Fitting a nanobody to the loops of a head decoration protein

How does a binder grip a surface made mostly of loops? The site on our target, a head decoration protein from Pseudomonadota, is rich in alanine, glycine, serine and threonine, with a few larger hydrophobic and charged residues among them. Such small side chains offer little to bury, and any polar group we cover has to give up its water.

The target sequence, possibly one domain of the protein, is: MANTNIATGFKPVGARGGSYSGQINRYYVPASDATALFIGDPVVIAGDGDTTGVASVTRATAGTAGRVTGVVVGFDPDPTIRTNGYRAASTAAYVLVADDPDLICEVQEDAVGGALAAVDIGLNADMIAGSGSTATKLSGFQLDTSTKATTATLQLRILGFVQRADNEVGANAKVLVRFNTPTETGAAGSTGV

Our starting binder is this nanobody: QVQLVESGGGSVQAGGSLRLSCAASGTTSGIKTMGWFRQAPGKEREGVAALLTKYGITYYADSVKGRFTVSLDNAKNTVYLQMNSLKPEDTALYYCAATEELVRNGYDPDFMDYWGQGTQVTVSA

Predicted complex (target, then binder):
């Protein structure tokens, strides 16, 4: 059976395939930020903060060696977020971000440059942006298979395929990735293998 | 700095065809996604088609699949929208847009950095 092409963004995972147990920190998103945020969206430090000193994040840019601080895993309680299930555009909010420097995530590959195969494990690739779903409340981000290469500035490192019965090697498989351009290490990423 | 200039709009009878062009100029080497949007009077702007420039991968709105084709001429930095089997509901102001970000759903206006001024398409019954 072929994998279903349904983007859900990045899902932080723990060792041995369990739930994520690394650090989660609270960040600010100002009302001036016109980009909606969904669970599973990658974010990057914006370089400012709120009036109390909470650092701001914004949705990370797909491609162009864009840096990543972490992945949205939740939101502070707020009446509008409770109703919508995501941070709507132009709404001041506090978001919960999985920002462990060694963060590993599941993400679906988009198959646009051909499906990933076992030989691609160890290569780098960029992420590709997509609209979040107001139905599922989840991110539209995927891994862009057309960008797979050894290039050090590509945003993701492919670590392997998710080992579950509903996931097979082939188009739109879920893969395990690490961010190759994190903000917390300071430098550009490493060359893939 | 990128400038986008659309051309090829006009009036056509239902069932006819038109080909729109979008010429990109300026510092275009960073553009990764180009798209076509349209806006009918009194309606919101909606995505029509998008193209990832590296491999020419295309996306289409359901309302135009099978009728519209987007393509890229890399030598001229020009994206085309071939519109076949036109219907009166295709009447709109058509915009070209571009971004330096990889965007799977290039028809979402919130992802676009650069916009053209638009070209009118009118389809008569």
């Amino acid at each position: 059976m072929a994998n279903t092409n349904i983007a859900t963004g990045f899902k932080p995972v723990g060792a041995r395939g369990g739930s994520y147990s690394g650090q989660i920190n609270r960040y600010y998103v100002p009302a001036s930020d016109a980009t909606a945020l969904f669970i599973g969206d990658p974010v990057v430090i914006a370089g400012d903060g709120d009036t109390t000193g909470v650092a701001s994040v914004t949705r990370a840019t797909a491609g162009t060696a864009g840096r990543v601080t972490g992945v949205v895993v939740g939101f502070d309680p707020d009446p509008t977020i409770r109703t919508n299930g995501y941070r709507a555009a132009s709404t001041a909010a506090y978001v919960l971000v999985a920002d462990d420097p060694d963060l590993i995530c599941e993400v679906q590959e988009d198959a646009v440059g051909g499906a990933l195969a076992a030989v691609d494990i160890g290569l780098n690739a960029d992420m590709i942006a997509g609209s979040g779903s107001t139905a599922t409340k989840l991110s539209g981000f995927q891994l862009d298979t057309s960008t797979k290469a050894t290039t050090a500035t590509l945003q993701l490192r492919i670590l392997g395929f998710v080992q579950r019965a509903d996931n097979e090697v082939g188009a739109n498989a879920k893969v395990l990735v690490r961010f190759n351009t994190p903000t917390e290490t300071g430098a550009a990423g490493s060359t893939g293998v | 700095q990128v400038q986008l200039v659309e051309s090829g709009g006009g009036s056509v009878q239902a069932g006819g065809s038109l080909r729109l062009s979008c010429a990109a100029s300026g510092t275009t080497s960073g553009i990764k996604t180009m798209g076509w949007f349209r806006q009918a009077p009194g309606k919101e702007r909606e995505g029509v088609a998008a193209l990832l420039t590296k491999y020419g991968i295309t996306y289409y709105a359901d309302s135009v699949k099978g009728r519209f084709t987007v393509s890229l001429d890399n030598a001229k930095n020009t994206v085309y929208l071939q519109m076949n089997s036109l219907k009166p509901e295709d009447t709109a102001l058509y915009y070209c847009a571009a971004t330096e970000e990889l965007v799977r759903n290039g028809y979402d206006p919130d992802f676009m950095d650069y916009w053209g001024q638009g070209t009118q398409v009118t389809v008569s019954a």

We have no binding measurements; every structure and outcome here is a computed prediction. Numbering runs sequentially along each chain, with no antibody scheme. Each variant is made from the running best and compared with it, and every substitution is in the binder.

Swapping Asn105 to Gly, in CDR3, is predicted to make a stronger binder. The asparagine only grazes target Ala129, Gly130 and Ser131, and the glycine makes no lasting contact, so the contacts do not explain the gain. Perhaps glycine lets the loop bend more comfortably. We carry it forward.

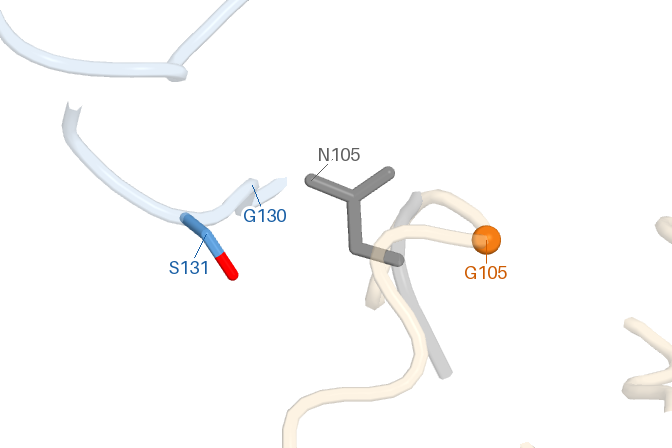
Asn105 to Gly near target Gly130 and Ser131, with the old side chain gray, the new one orange and target residues blue. In every panel, a dashed line is a polar contact in that particular model; the text goes by what most predictions agree on, which may be fewer bonds.

Next we evaluate Leu102 to Ile with Phe111 to Tyr, both in CDR3, and they hurt predicted binding badly. Leu102 lies against target Ala62, Gly63, Asp126 and Ile128, with backbone hydrogen bonds to Ala62 and Ala129. Phe111 covers target Arg59 and Ala129 through Ser131. The variant cannot be placed reliably on the target. Isoleucine's branch may crowd the backbone, or tyrosine's hydroxyl may be unwelcome; we cannot separate the two.

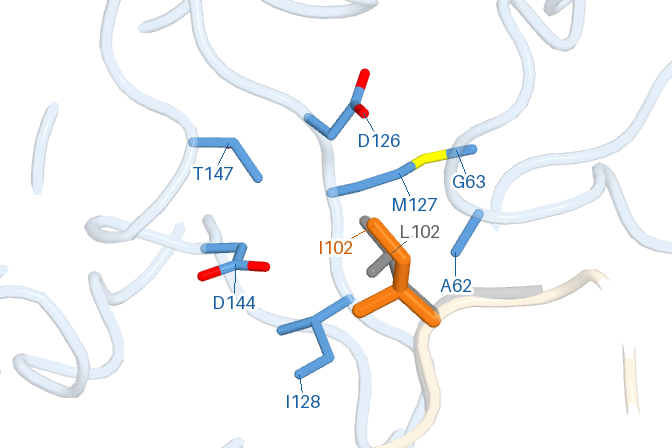
Leu102 to Ile among target Ala62, Gly63, Asp126 and Ile128.

For Tyr55 to Leu in CDR2, with Leu102 to Pro, the predicted outcome is a loss of affinity. Leu55 keeps the contact with target Ser146 and adds Val112. Pro102 holds on to Ala62, Ile128 and the bond to Ala129, but loses Gly63, Asp126 and the bond to Ala62, plausibly because proline has no amide hydrogen to donate. Elsewhere, binder Lys54 gains a hydrogen bond to the Ser146 backbone, and binder Glu101 and Val103 settle against Ala129, while binder Lys32 and Glu100 let go of target Thr64. We keep neither substitution.

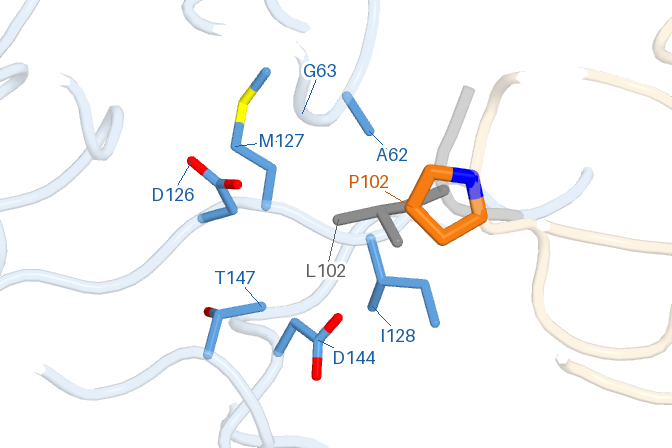
Leu102 to Pro with target Ala62, Gly63, Asp126 and Ile128.

For Glu100 to Asp, in CDR3, we'd expect binding on par with the running best's. The glutamate's backbone hydrogen bonds to target Thr64, which the aspartate only brushes. That bond seems to be worth little. Glu100 stays for now.

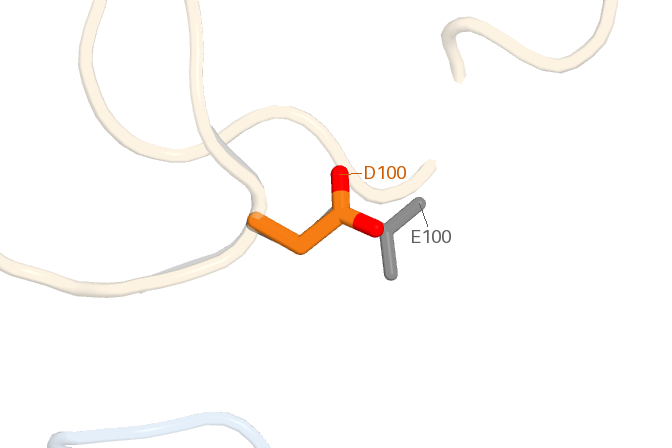
Glu100 to Asp, with no target residue near enough to draw.

The variant with Gly106 to Ala and Asp108 to Thr, both in CDR3, engages the target less strongly in the model. Ala106 loses the glycine's faint contact with target Ser131, and Thr108 gives up the aspartate's hydrogen bond to that serine. A carboxylate is a good acceptor for a hydroxyl, so the missing bond is a plausible cause, although alanine may also stiffen the loop. Both are dropped.

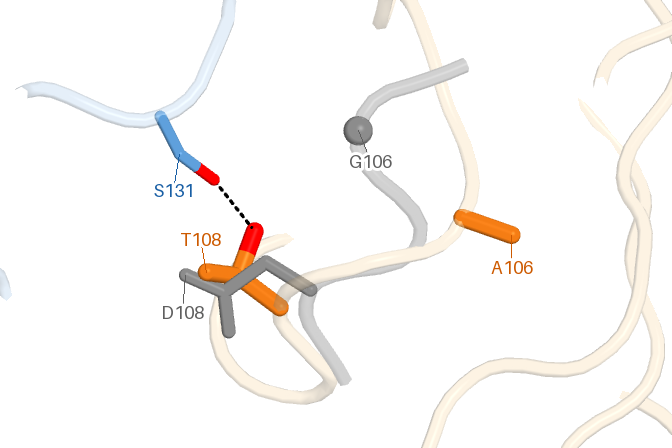
Asp108 to Thr and Gly106 to Ala beside target Ser131.

Swapping in Glu101 to Tyr and Leu102 to Val is predicted to leave a much weaker binder. Glu101, in CDR3, forms a salt bridge with target Arg59, rests on Thr61 and Ala62, and hydrogen bonds to the Ala62 backbone. No dependable complex emerges for the variant. Tyrosine removes the charge and valine shortens the neighbor's reach, and either could be responsible.

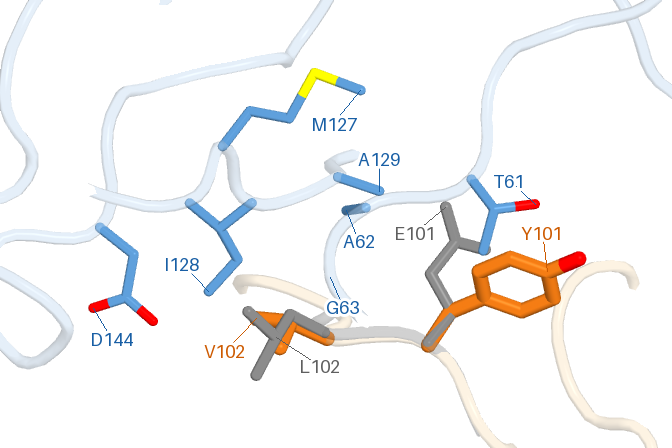
Leu102 to Val and Glu101 to Tyr, overlaid on the earlier pose, with target Thr61, Ala62, Gly63 and Ile128.

We then evaluate Phe111 to Met with Met112 to Leu, late in CDR3, and they help predicted binding. Met111 still covers target Ala129, Gly130 and Ser131, but no longer Arg59. Binder position 112 stays off the target before and after, and the bond from binder Glu100 to Thr64 disappears. Fewer contacts hardly explain a gain; flexible methionine may fit this stretch better, or leucine may settle the loop. The pair joins the running best.

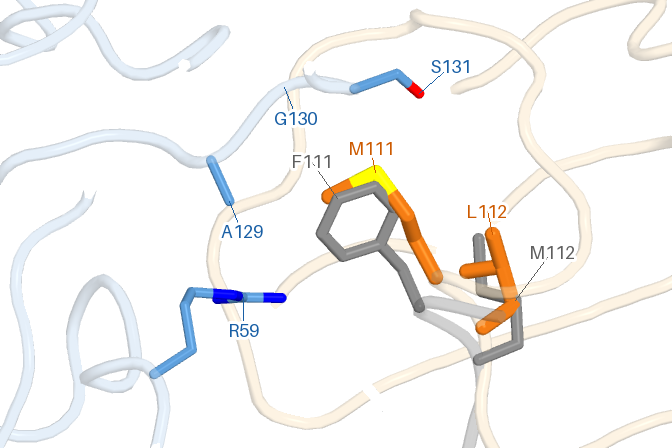
Phe111 to Met and Met112 to Leu, with target Arg59, Ala129, Gly130 and Ser131.

For Glu100 to Asp on this new background, the prediction is essentially no change in affinity. Both acids merely skim target Thr64, so side-chain length seems unimportant here. The running best is unchanged.

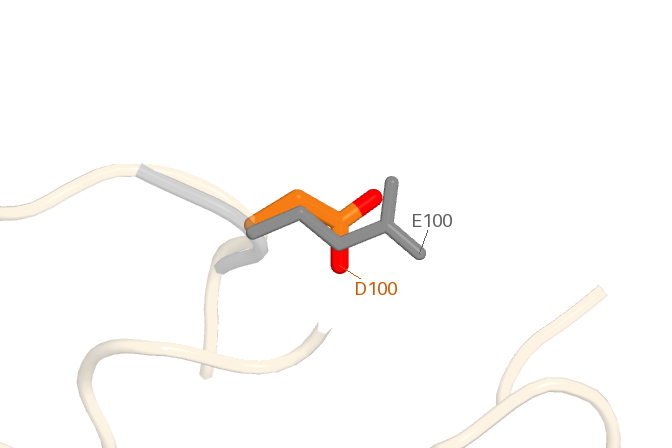
Glu100 to Asp, again with no target residue within drawing range.

For Tyr59 to Phe in CDR2, together with Arg104 to Trp, Gly106 to Ser and Asp108 to Lys in CDR3, we'd expect far weaker binding than the running best's. Arg104 lies along target Ile128 and Gln142, hydrogen bonds to Gln142 and the Gly140 backbone, and pairs its own backbone with Ala129. Tyr59 only skirts target Asp110, Val112 and Ile128, and Gly106 has no firm contact. The model finds no convincing arrangement for the variant. Tryptophan cannot reproduce arginine's spread of donors, and lysine reverses the charge beside target Ser131, but the blame cannot be divided.

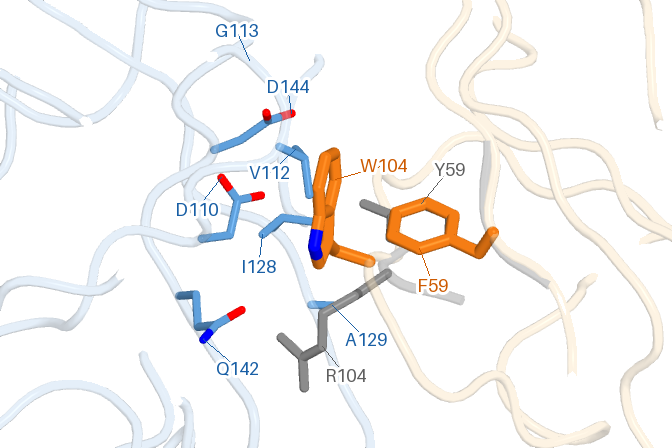
Arg104 to Trp and Tyr59 to Phe, overlaid on the earlier pose, with target Asp110, Val112, Ile128 and Gln142.

The variant with Val103 to Asn and Arg104 to Asn, neighbors in CDR3, is modelled to engage the target far less strongly. Val103 has only light contact with target Ile128 and Ala129, so suspicion falls on the lost arginine. Asparagine can donate hydrogen bonds, but is probably too short to reach Gly140 and Gln142. The variant's position is too uncertain to check this.

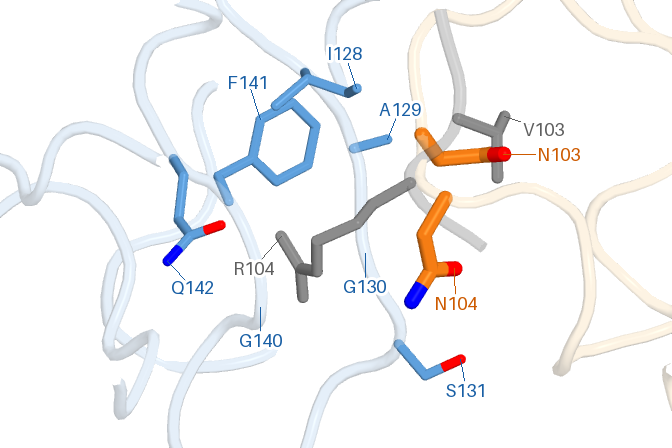
Arg104 to Asn and Val103 to Asn, overlaid on the earlier pose, with target Ile128, Ala129, Gly140 and Gln142.

Swapping in Glu100 to Gln and Arg104 to Ile should, by prediction, leave a far weaker binder. Again there is no trustworthy complex. Glu100 hardly meets target Thr64, whereas isoleucine at 104 has no side-chain donors for Gly140 or Gln142. Arg104 is never replaced alone, but its loss is the common thread in these three variants.

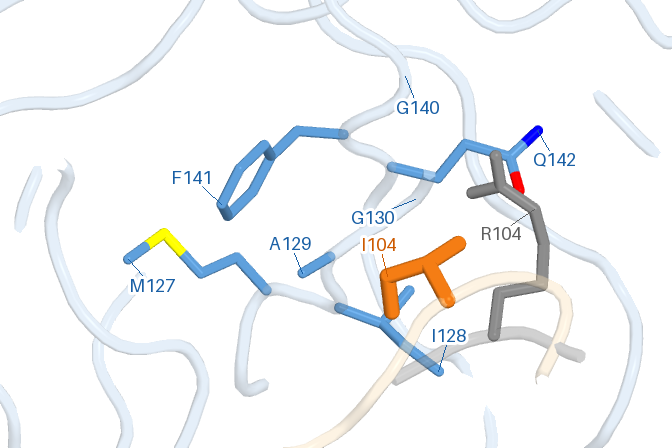
Arg104 to Ile, overlaid on the earlier pose, with target Ile128, Gly140 and Gln142.

We evaluate Leu52 to Ser in CDR2 with Asp108 to Leu, and they hurt predicted binding severely. Leu52 rests against target Ile128, and the small, polar serine loses that hydrophobic contact. Leu108 cannot hydrogen bond to target Ser131 and only brushes it. Each side chain now seems mismatched to its partner, and both may contribute.

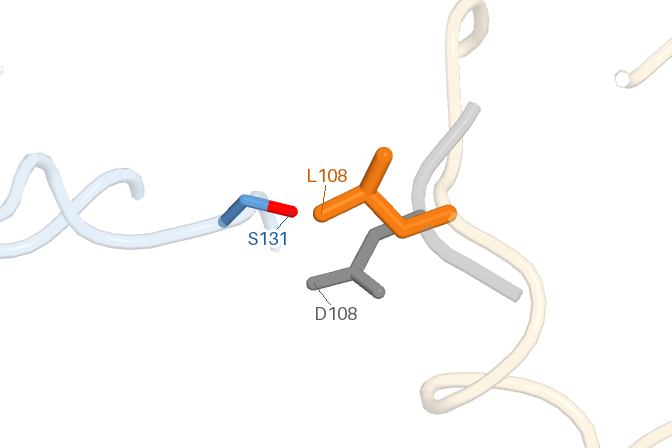
Asp108 to Leu beside target Ser131.

For Lys32 to Phe, in CDR1, the predicted outcome is about the same affinity. Both side chains lean on target Thr64, which suggests that a hydrocarbon chain or a ring will serve and that the charge matters little. We keep the lysine.

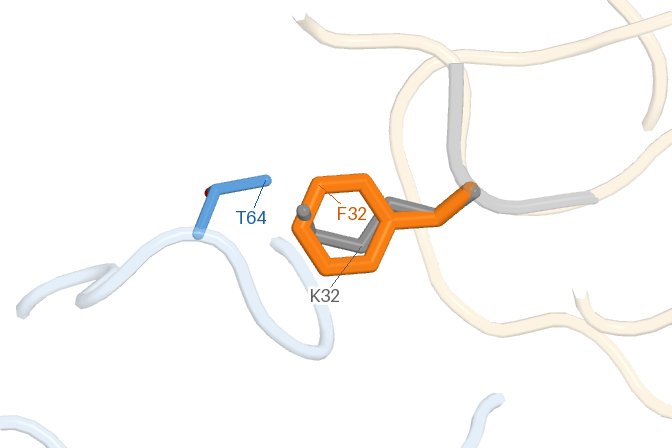
Lys32 to Phe next to target Thr64.

For Leu52 to Glu, Tyr55 to Trp, Leu102 to Lys and Asp108 to Asn together, we'd expect binding far below the running best's. Both leucines touch target Ile128, Tyr55 meets Ser146, and Asp108 bonds to Ser131. The variant has no reliable placement. Putting charges against an isoleucine is likely to be costly, though the other substitutions may add to the loss.

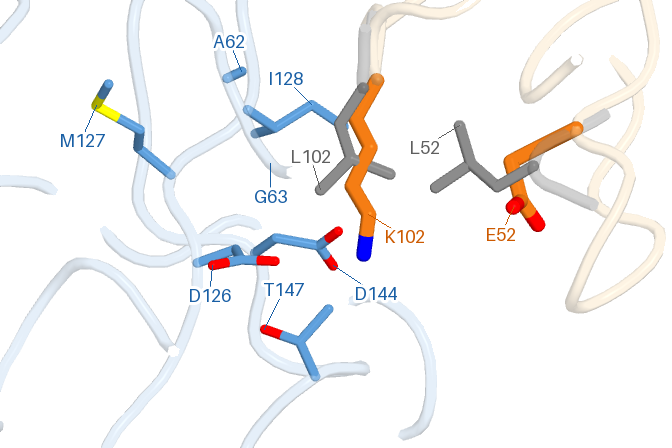
Leu102 to Lys and Leu52 to Glu, with target Ala62, Asp126 and Ile128.

The variant with Lys54 to Asp and Tyr55 to Ser in CDR2, plus Thr99 to Val and Glu100 to Asp in CDR3, engages the target more strongly in the model. Positions 54 and 99 make no persistent contact before or after. Ser55 only grazes target Ser146, where the tyrosine rested, and Asp100 brushes Thr61 as well as Thr64. These contacts leave the gain unexplained. Asp100 alone made no real difference, so the cause probably involves the others, perhaps through loop shape or overall charge. All four go forward.

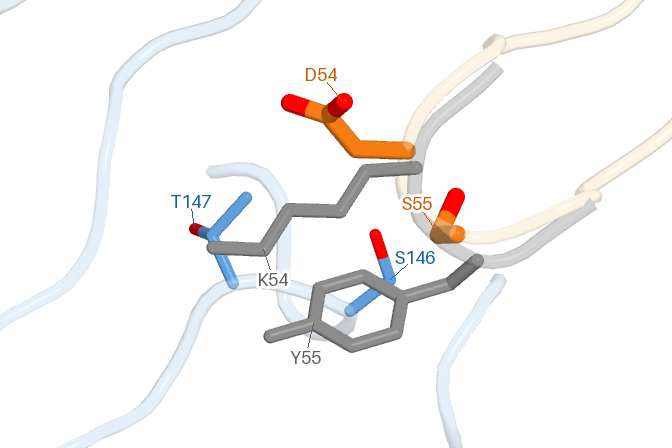
Tyr55 to Ser and Lys54 to Asp near target Ser146 and Thr147.

Swapping Glu101 to Ser is predicted to leave a much weaker binder. Serine is neutral and too short to replace the salt bridge to target Arg59, and it probably also gives up the hold on Thr61 and Ala62. The model can no longer seat the binder with any certainty. This substitution comes alone, so we can assign the loss to position 101, and the glutamate stays.

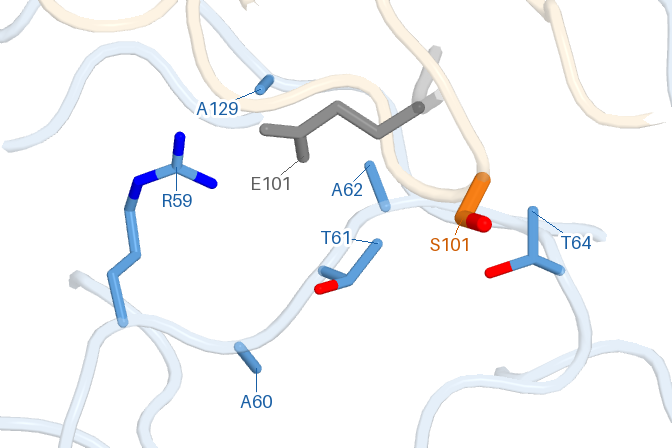
Glu101 to Ser, overlaid on the earlier pose, with target Arg59, Thr61 and Ala62.

The best design overall therefore carries Lys54 to Asp, Tyr55 to Ser, Thr99 to Val, Glu100 to Asp, Asn105 to Gly, Phe111 to Met and Met112 to Leu. It is predicted to bind far better than the starting nanobody, with a confidently modelled interface.

Its sequence is: QVQLVESGGGSVQAGGSLRLSCAASGTTSGIKTMGWFRQAPGKEREGVAALLTDSGITYYADSVKGRFTVSLDNAKNTVYLQMNSLKPEDTALYYCAAVDELVRGGYDPDMLDYWGQGTQVTVSA

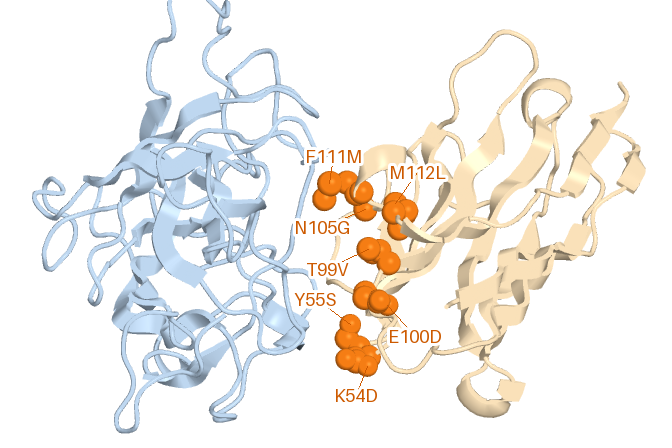
The whole final complex, with the target pale blue, the binder pale orange and side chains that differ from the start as orange spheres.

So what does this target want? The predictions favor a CDR3 that pairs its backbone with target Ala62 and Ala129 and presents three particular side chains. Binder position 101 wants a long acid for target Arg59, position 102 a leucine between Ala62 and Ile128, and position 104 an arginine reaching Gly140 and Gln142. Only the first is tested alone; the others are inferred from combined substitutions.

Around that core, the predictions favor binder Leu52 against target Ile128, Asp108 as an acceptor for Ser131, and Met111, introduced with Leu112, over Ala129 through Ser131. Binder Ile57 rests on target Val112 and Ser146, but is never varied. Glycine is preferred to asparagine at binder position 105, while positions 32 and 100 tolerate some change. The predicted gains all come at the margins of the interface or just outside it, so that is where to explore. What the predictions warn against is removing the charge at 101, replacing Arg104, putting proline or a beta-branched residue at 102, or turning the leucines that face target Ile128 into polar or charged side chains.